# Side-chain edits in a minibinder against 6-pyruvoyl tetrahydrobiopterin synthase

The target, 6-pyruvoyl tetrahydrobiopterin synthase from Thermoprotei (possibly one domain of it): MHIKGCIALEISIGVDGIYFEAMHITHGFLDIDLIPHGHTYRLSVEIYGKPGSEGYILDLRELERIVRSVASNLDRSLIVPKGYTISDEVQTIFRKITICDKGNPTLENMALMIAENIYKLIGRKDIIVRVTLYEGASYFCRVSYP

The starting design, a 69-residue minibinder: MSEPERFSFRYDKNGVKLEIDYTNEGGRPRLFIRNEKSGKVLEFLVTNEVLAELFLERAKELRAELRAQ

The two are predicted to dock like this:
Amino acid sequence: MHIKGCIALEISIGVDGIYFEAMHITHGFLDIDLIPHGHTYRLSVEIYGKPGSEGYILDLRELERIVRSVASNLDRSLIVPKGYTISDEVQTIFRKITICDKGNPTLENMALMIAENIYKLIGRKDIIVRVTLYEGASYFCRVSYP
Amino acid sequence: MSEPERFSFRYDKNGVKLEIDYTNEGGRPRLFIRNEKSGKVLEFLVTNEVLAELFLERAKELRAELRAQ
Repeated sequence: MHIKGCIALEISIGVDGIYFEAMHITHGFLDIDLIPHGHTYRLSVEIYGKPGSEGYILDLRELERIVRSVASNLDRSLIVPKGYTISDEVQTIFRKITICDKGNPTLENMALMIAENIYKLIGRKDIIVRVTLYEGASYFCRVSYP
Repeated sequence: MSEPERFSFRYDKNGVKLEIDYTNEGGRPRLFIRNEKSGKVLEFLVTNEVLAELFLERAKELRAELRAQ
């Protein structure tokens, strides 16, 4: 238990409303989950940090560029697990294939992959990246990285 | 935009031989791909209109590659 209620200075800035469309191959709980399928994703990114001497955590225009770049790389792609053997049929049908380096591209692993990529692209160690990744109408994962 | 209920064709190019079958029954687009060499079938379920259009356009592109031969 931290006394964060007395520390009302935890500040974040962010970018919201970044959409992409992707399919994924996962190992799921049900037979239907084993069938590759696609979703509309919405990406919301918050950066927690301390404002500098001029009152900025970071440049929001640069953050937006980074978040849109990460979303664009996933957009219209088939996301496959790390170690997945890409068959001739998959290679022929899908022009864009993304490997989930976290393994099975579940909502959780995709959100973690995105958060890590954004963190690395910002290139600062004095911040926390929080990603909320919405999948379809009802589901989301929220992750902080590191 | 009105999408076809179903079409299929055989893709045979660069040593890759596939039977490709697209269906969109009840607004649920599906893509079935049979690898003729292995006999394996790959199915993709598409859950939204954007991805349905992506699949349909890709299938049409592959069919057009055969007609350009």

The site combined hydrophobic target residues, including M23, I93 and F94, with polar ones. The target's E89, T92 and I93 lay in a helix, E21, M23 and T40 in strands, and R76, F94 and R95 in loops. The binder faced them with four strands and a helix.

All structures and binding effects described here were computed, and none was measured. Each variant was made from the best design so far and compared with it.

## 1. L18T

Changing L to T at position 18, in the binder's second strand, was predicted to be harmful. Leucine had rested against the target's E89 and T92, whereas the shorter, more polar threonine reached only E89. New contacts along the binder's fourth strand apparently did not compensate, and leucine stayed.

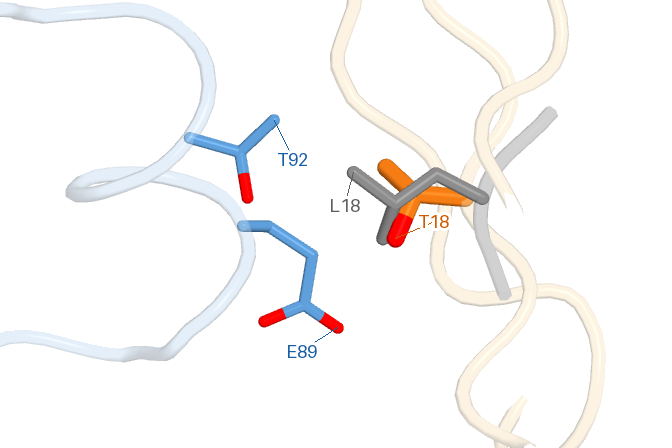
The L18T edit beside target E89 and T92, with the old side chain gray, the new one orange and target residues blue. Each close-up shows one of several predicted models, with close polar atoms joined by dashes; the text counts only contacts that most of the models share.

## 2. E61Q and L62Y

Two edits in the binder's helix, E to Q at position 61 and L to Y at position 62, were together expected to reduce affinity. E61 had formed a salt bridge with the target's R95, and L62 had touched its T92. The variant could not be placed reliably. Lost charge or added bulk could have been responsible, and neither edit was kept.

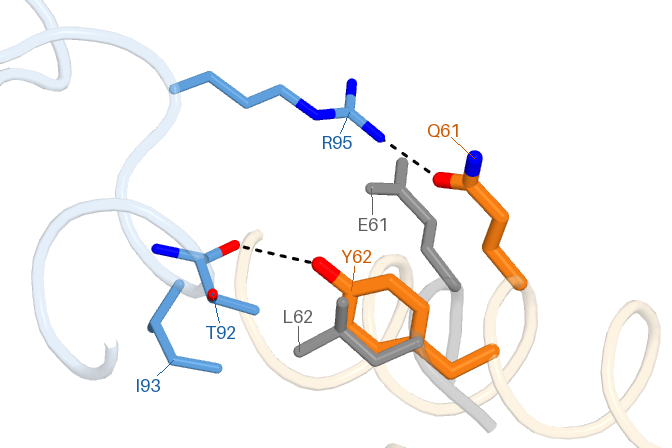
The E61Q and L62Y edits with target T92, I93 and R95.

## 3. R58Q

R to Q at position 58, also in the helix, was predicted to be harmful. Arginine had hydrogen-bonded to the backbone of target T92 and I93 and lain against I93 and R95, despite sharing the latter's charge. Glutamine only grazed this patch, suggesting that arginine's reach and bonding outweighed any repulsion.

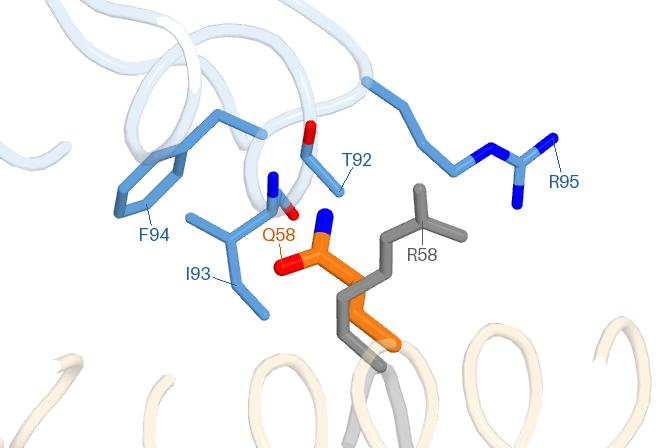
The R58Q edit with target T92, I93, F94 and R95.

## 4. N35H

N to H at position 35, in the third strand, was expected to enhance affinity. Asparagine's hydrogen bond to target E89 gave way to packing by the histidine ring. The binder's V16 also reached target E89 and T92, and its K37 formed a salt bridge with E89, although binder L45 and T47 lost hydrogen bonds to the target backbone. A closer fit against the target helix may explain the gain. This became the best design so far.

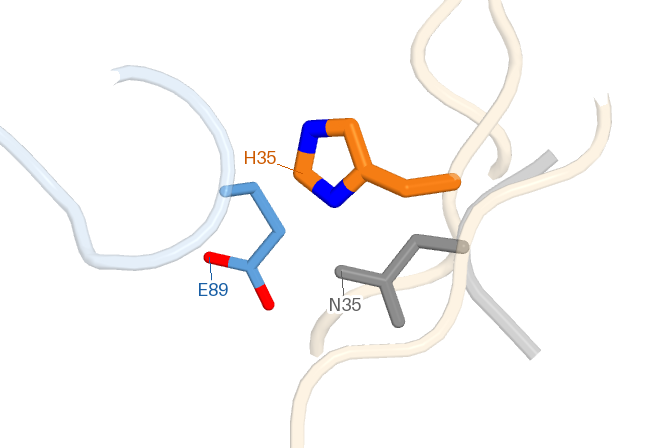
The N35H edit beside target E89, with the old binder laid onto the new pose.

## 5. F55S

Replacing F with S at position 55, in the helix, was predicted to reduce affinity. The phenyl ring had sat against the target's M23, I93 and F94, while serine made no lasting contact. Hydrogen bonds gained elsewhere probably could not make up for uncovering this hydrophobic patch, and the edit was dropped.

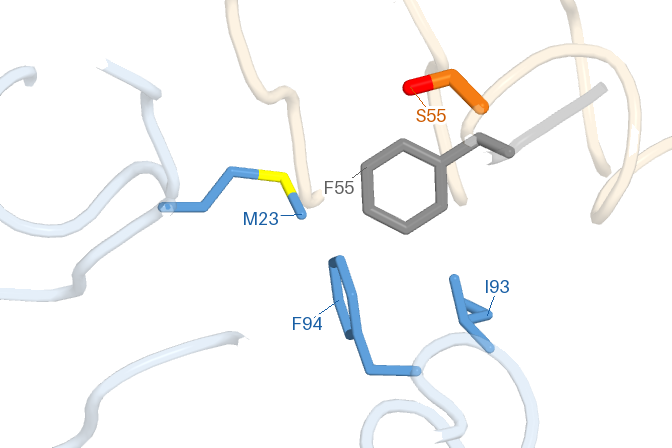
The F55S edit with target M23, I93 and F94.

## 6. V16Q

A large loss of affinity was expected from V to Q at position 16, in the second strand. Valine had fitted against target D88, E89 and T92, and with glutamine no dependable binding arrangement emerged. A compact side chain that favors strands may have suited this spot better than a long polar one.

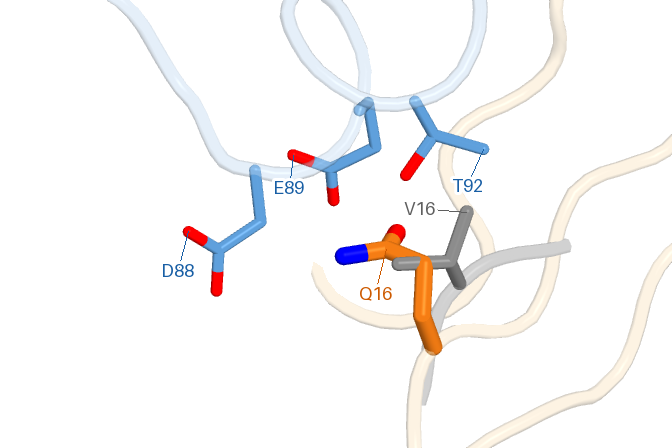
The V16Q edit with target D88, E89 and T92.

## 7. N48L

N to L at position 48, in the loop before the binder's helix, was predicted to be very harmful. Asparagine had hydrogen-bonded to the target's T40. Leucine, similar in size, cannot make that side-chain bond, and the variant's position on the target was uncertain. The amide may have anchored the loop or helped to shape it.

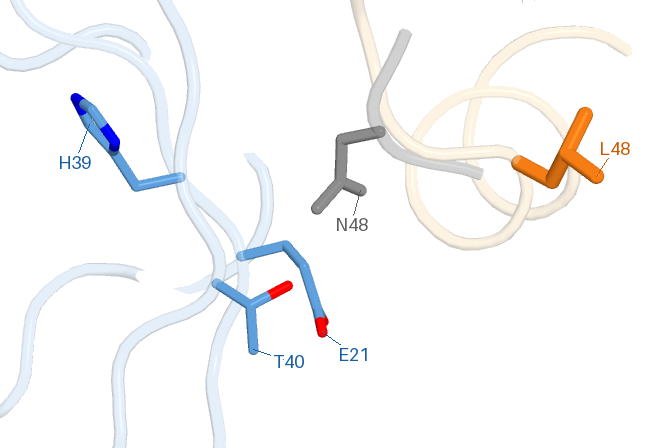
The N48L edit with target E21, H39 and T40, the variant laid onto the earlier design's pose.

## 8. F44Y

F to Y at position 44, in the fourth strand, was predicted to be helpful. Tyrosine kept phenylalanine's contacts with target P36 and F94 but lost that with target I35. Meanwhile the binder's K37 exchanged its salt bridge to target E89 for a hydrogen bond to target Y84. The added hydroxyl had no evident partner, so the contacts did not clearly explain the gain. The edit was carried forward.

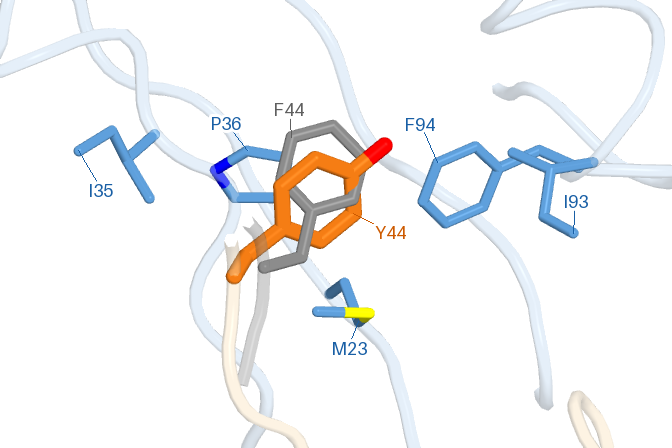
The F44Y edit with target M23, I35, P36, I93 and F94.

## 9. R58S

R to S at position 58 was expected to reduce affinity sharply. Serine hydrogen-bonded to target R95 and the I93 backbone, but arginine's bond to the T92 backbone was gone. The binder shifted, its H35 gaining contacts while its Y11 and V16 left target T92. As with glutamine, removing the like charge brought no net benefit, perhaps because the long side chain had held the helix in place.

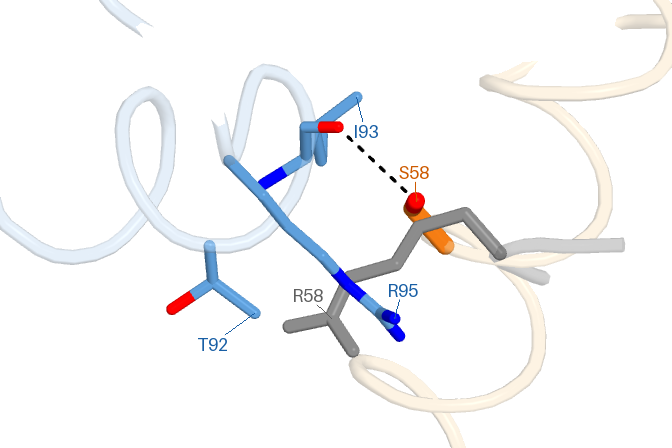
The R58S edit with target T92, I93 and R95.

## 10. L18M

Changing L to M at position 18 was predicted to be strongly harmful. Leucine by then touched target E89, T92 and I93, and the methionine variant had no trustworthy placement. Taken with the threonine result, this suggested that leucine's particular size and branching mattered, whether at the interface or within the binder's fold.

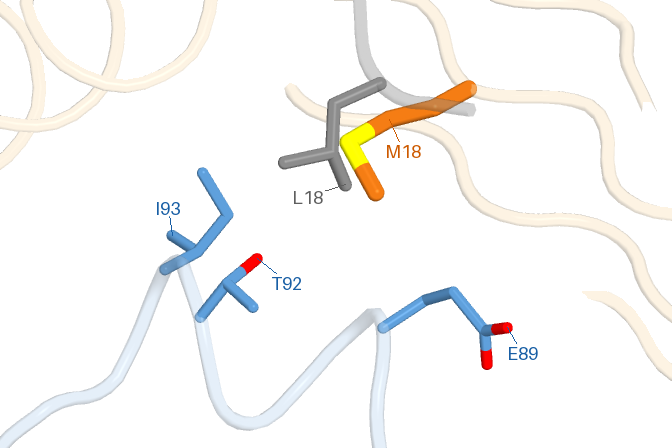
The L18M edit with target E89, T92 and I93.

## 11. L54A

L to A at position 54, in the helix, was predicted to be harmless, leaving affinity about the same. Leucine had leaned on the target's R76, which alanine hardly reached, and binder I33 lost touch with target I93. The contact with a flexible, charged loop residue apparently contributed little. With no gain, leucine was retained.

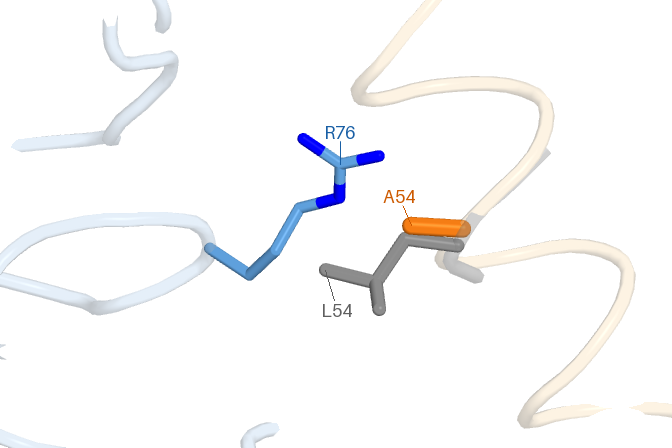
The L54A edit beside target R76.

## 12. R58F

A steep fall in affinity was expected from R to F at position 58. Phenylalanine offered bulk but could not replace arginine's hydrogen bond to the target's T92 backbone, and the complex could not be modelled with confidence. Size alone seemed insufficient here.

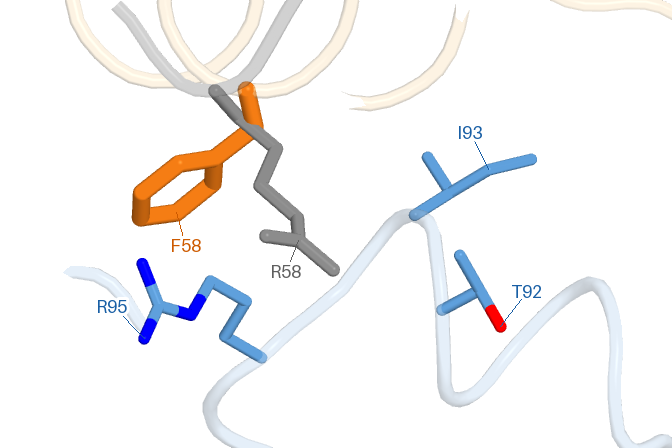
The R58F edit with target T92, I93 and R95.

## 13. R58K

R to K at position 58 was predicted to be very harmful. Lysine still touched target I93 and placed a positive charge near R95, but it lost the backbone hydrogen bond and the packing against R95. Binder Y11 also left target T92. All the replacements at this position were consistent with a need for arginine's combination of length and a flat, hydrogen-bonding guanidinium group.

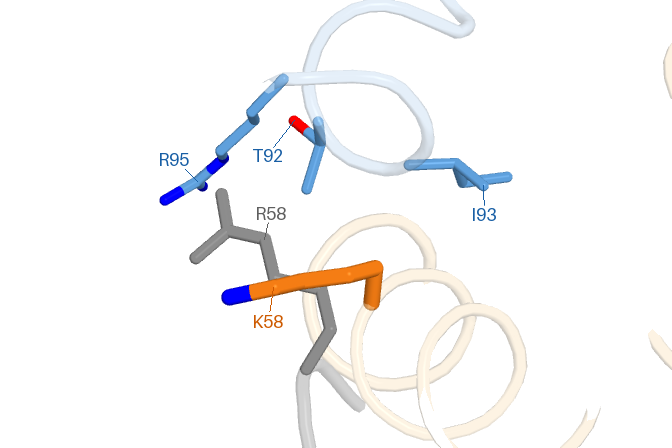
The R58K edit with target T92, I93 and R95.

## 14. L42E and F55Y

Together, L to E at position 42, in the fourth strand, and F to Y at position 55 were expected to enhance affinity. Leucine had no longer been making steady contact, whereas glutamate lay against target I86 and S87 and hydrogen-bonded to both the side chain and backbone of S87. Tyrosine kept phenylalanine's contacts with target M23 and F94 and added I93.

The binder shifted, bringing its H35 to target S87 and its I33 to target F94, while its Y11 and V16 left target T92. The gain could not be assigned to either edit alone, and both entered the best design so far.

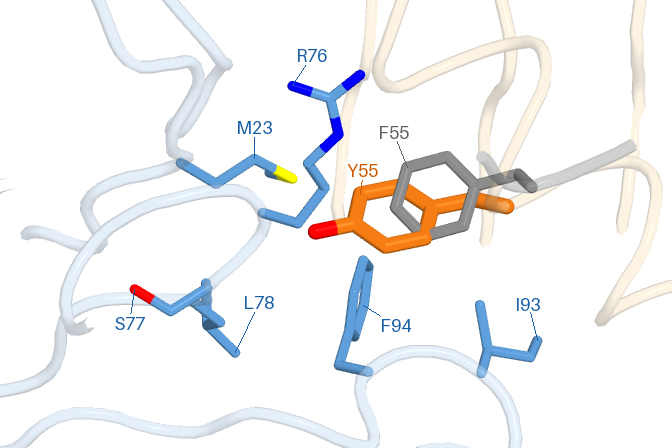
The F55Y edit with target M23, R76, L78, I93 and F94.

## 15. E42Q

E to Q at position 42 was predicted to be harmful. Glutamine gave up the contacts with target I86 and S87, bonding instead to Y84 and the T85 backbone. A carboxylate can accept hydrogen bonds from both a serine hydroxyl and a backbone NH, which may have made glutamate the better partner for this loop. It was retained.

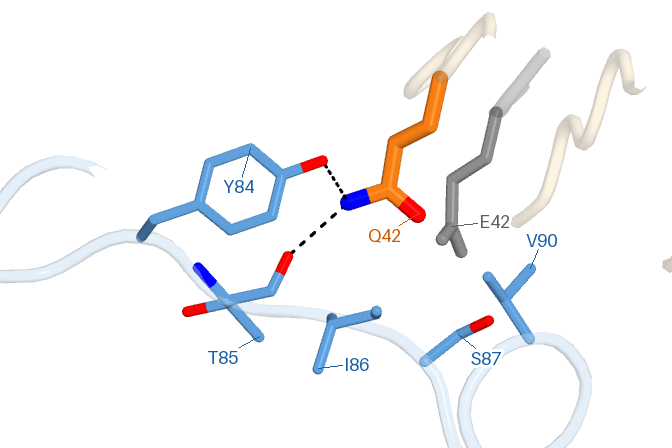
The E42Q edit with target Y84, T85, I86, S87 and V90.

## 16. Y44E

Y to E at position 44 was expected to reduce affinity greatly. In the shifted arrangement, tyrosine had nestled against target I25, V90 and F94 and hydrogen-bonded to Y84. Glutamate yielded no convincing complex, plausibly because it put a charge where an aromatic ring had covered hydrophobic surface.

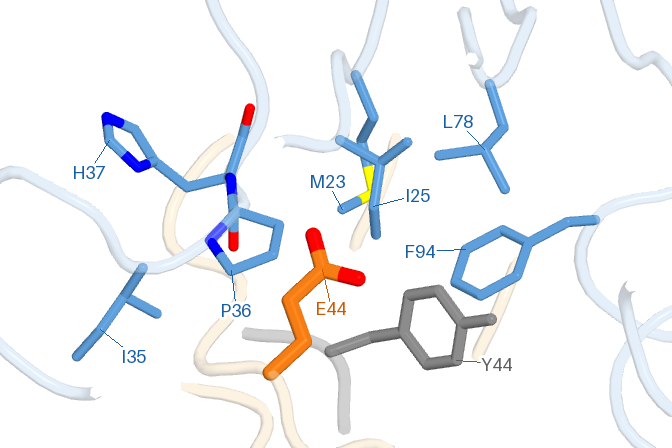
The Y44E edit with target M23, I25, P36 and F94, the variant laid onto the earlier design's pose.

## 17. Y55V

Replacing Y with V at position 55 was predicted to be severely harmful. Valine touched target I93 and F94 but no longer M23, and the binder's H35, E42 and Y44 also lost packing. Together with the serine result, this suggested that a large ring was needed to span the patch.

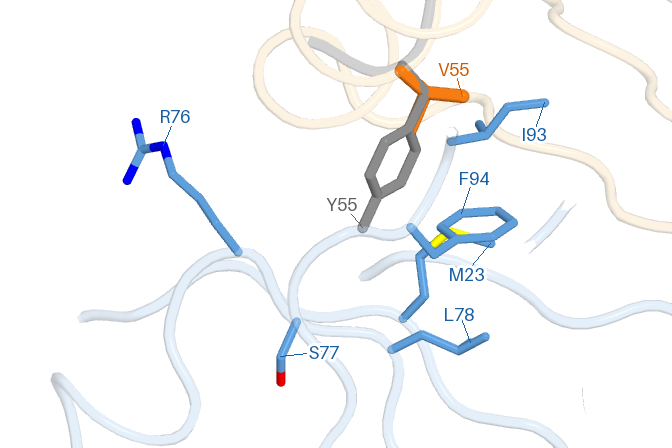
The Y55V edit with target M23, L78, I93 and F94.

## 18. I33Y

I to Y at position 33, in the third strand, was expected to reduce affinity substantially. Isoleucine had fitted against target I93 and F94, and the tyrosine variant's placement was unresolved. The larger ring may have crowded a space already bordered by other side chains, and the edit was not kept.

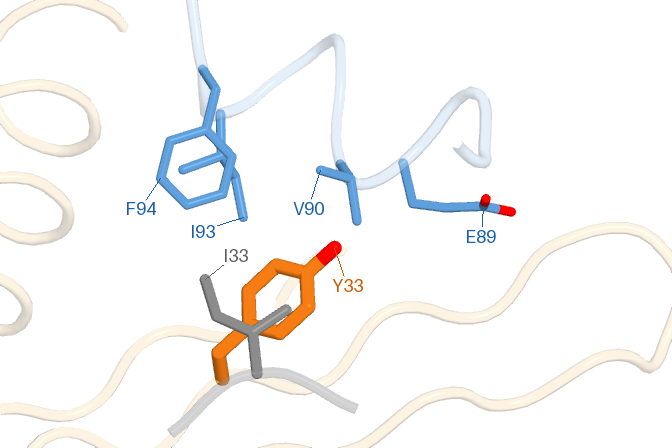
The I33Y edit with target E89, V90, I93 and F94.

## What the predictions favor

The best design overall came from variant 14 and carried N35H, L42E, F44Y and F55Y. Its interface was modelled with confidence, and it was predicted to bind far better than the starting design.

Its sequence: MSEPERFSFRYDKNGVKLEIDYTNEGGRPRLFIRHEKSGKVEEYLVTNEVLAELYLERAKELRAELRAQ

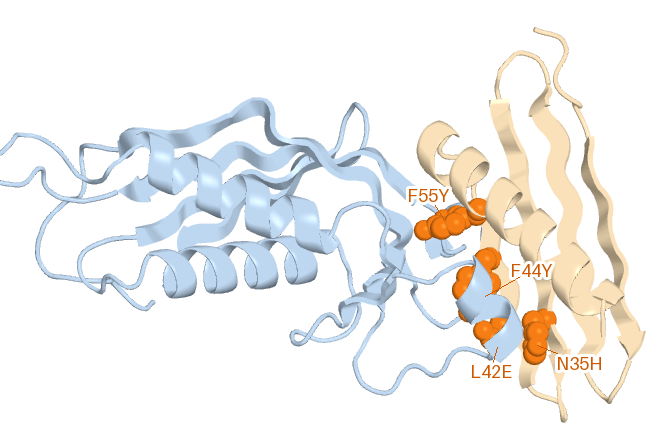
The final complex, with the target pale blue, the binder pale orange and the side chains that differ from the start as orange spheres.

The predictions favored aromatic rings at binder positions 44 and 55, covering the target's hydrophobic surface around M23, I25, V90, I93 and F94, with isoleucine beside them at position 33. Around that center they favored specific polar partners: histidine at 35 for target S87 and E89, glutamate at 42 for S87, asparagine at 48 for E21 and T40, and arginine at 58 for the backbone around T92 and I93. Binder V16 and L18 were best left alone, although L18 made no steady contact in the final model. The same held for E61 and L62, tested only as a pair, while position 54 tolerated alanine.

The changes to avoid were small or charged side chains in place of the central rings, extra bulk at position 33, and loss of the polar groups at 42, 48 and 58. Even the conservative swaps of arginine to lysine and leucine to methionine were predicted to cost much affinity, suggesting that this target wanted the exact shape of a side chain as well as its general chemistry.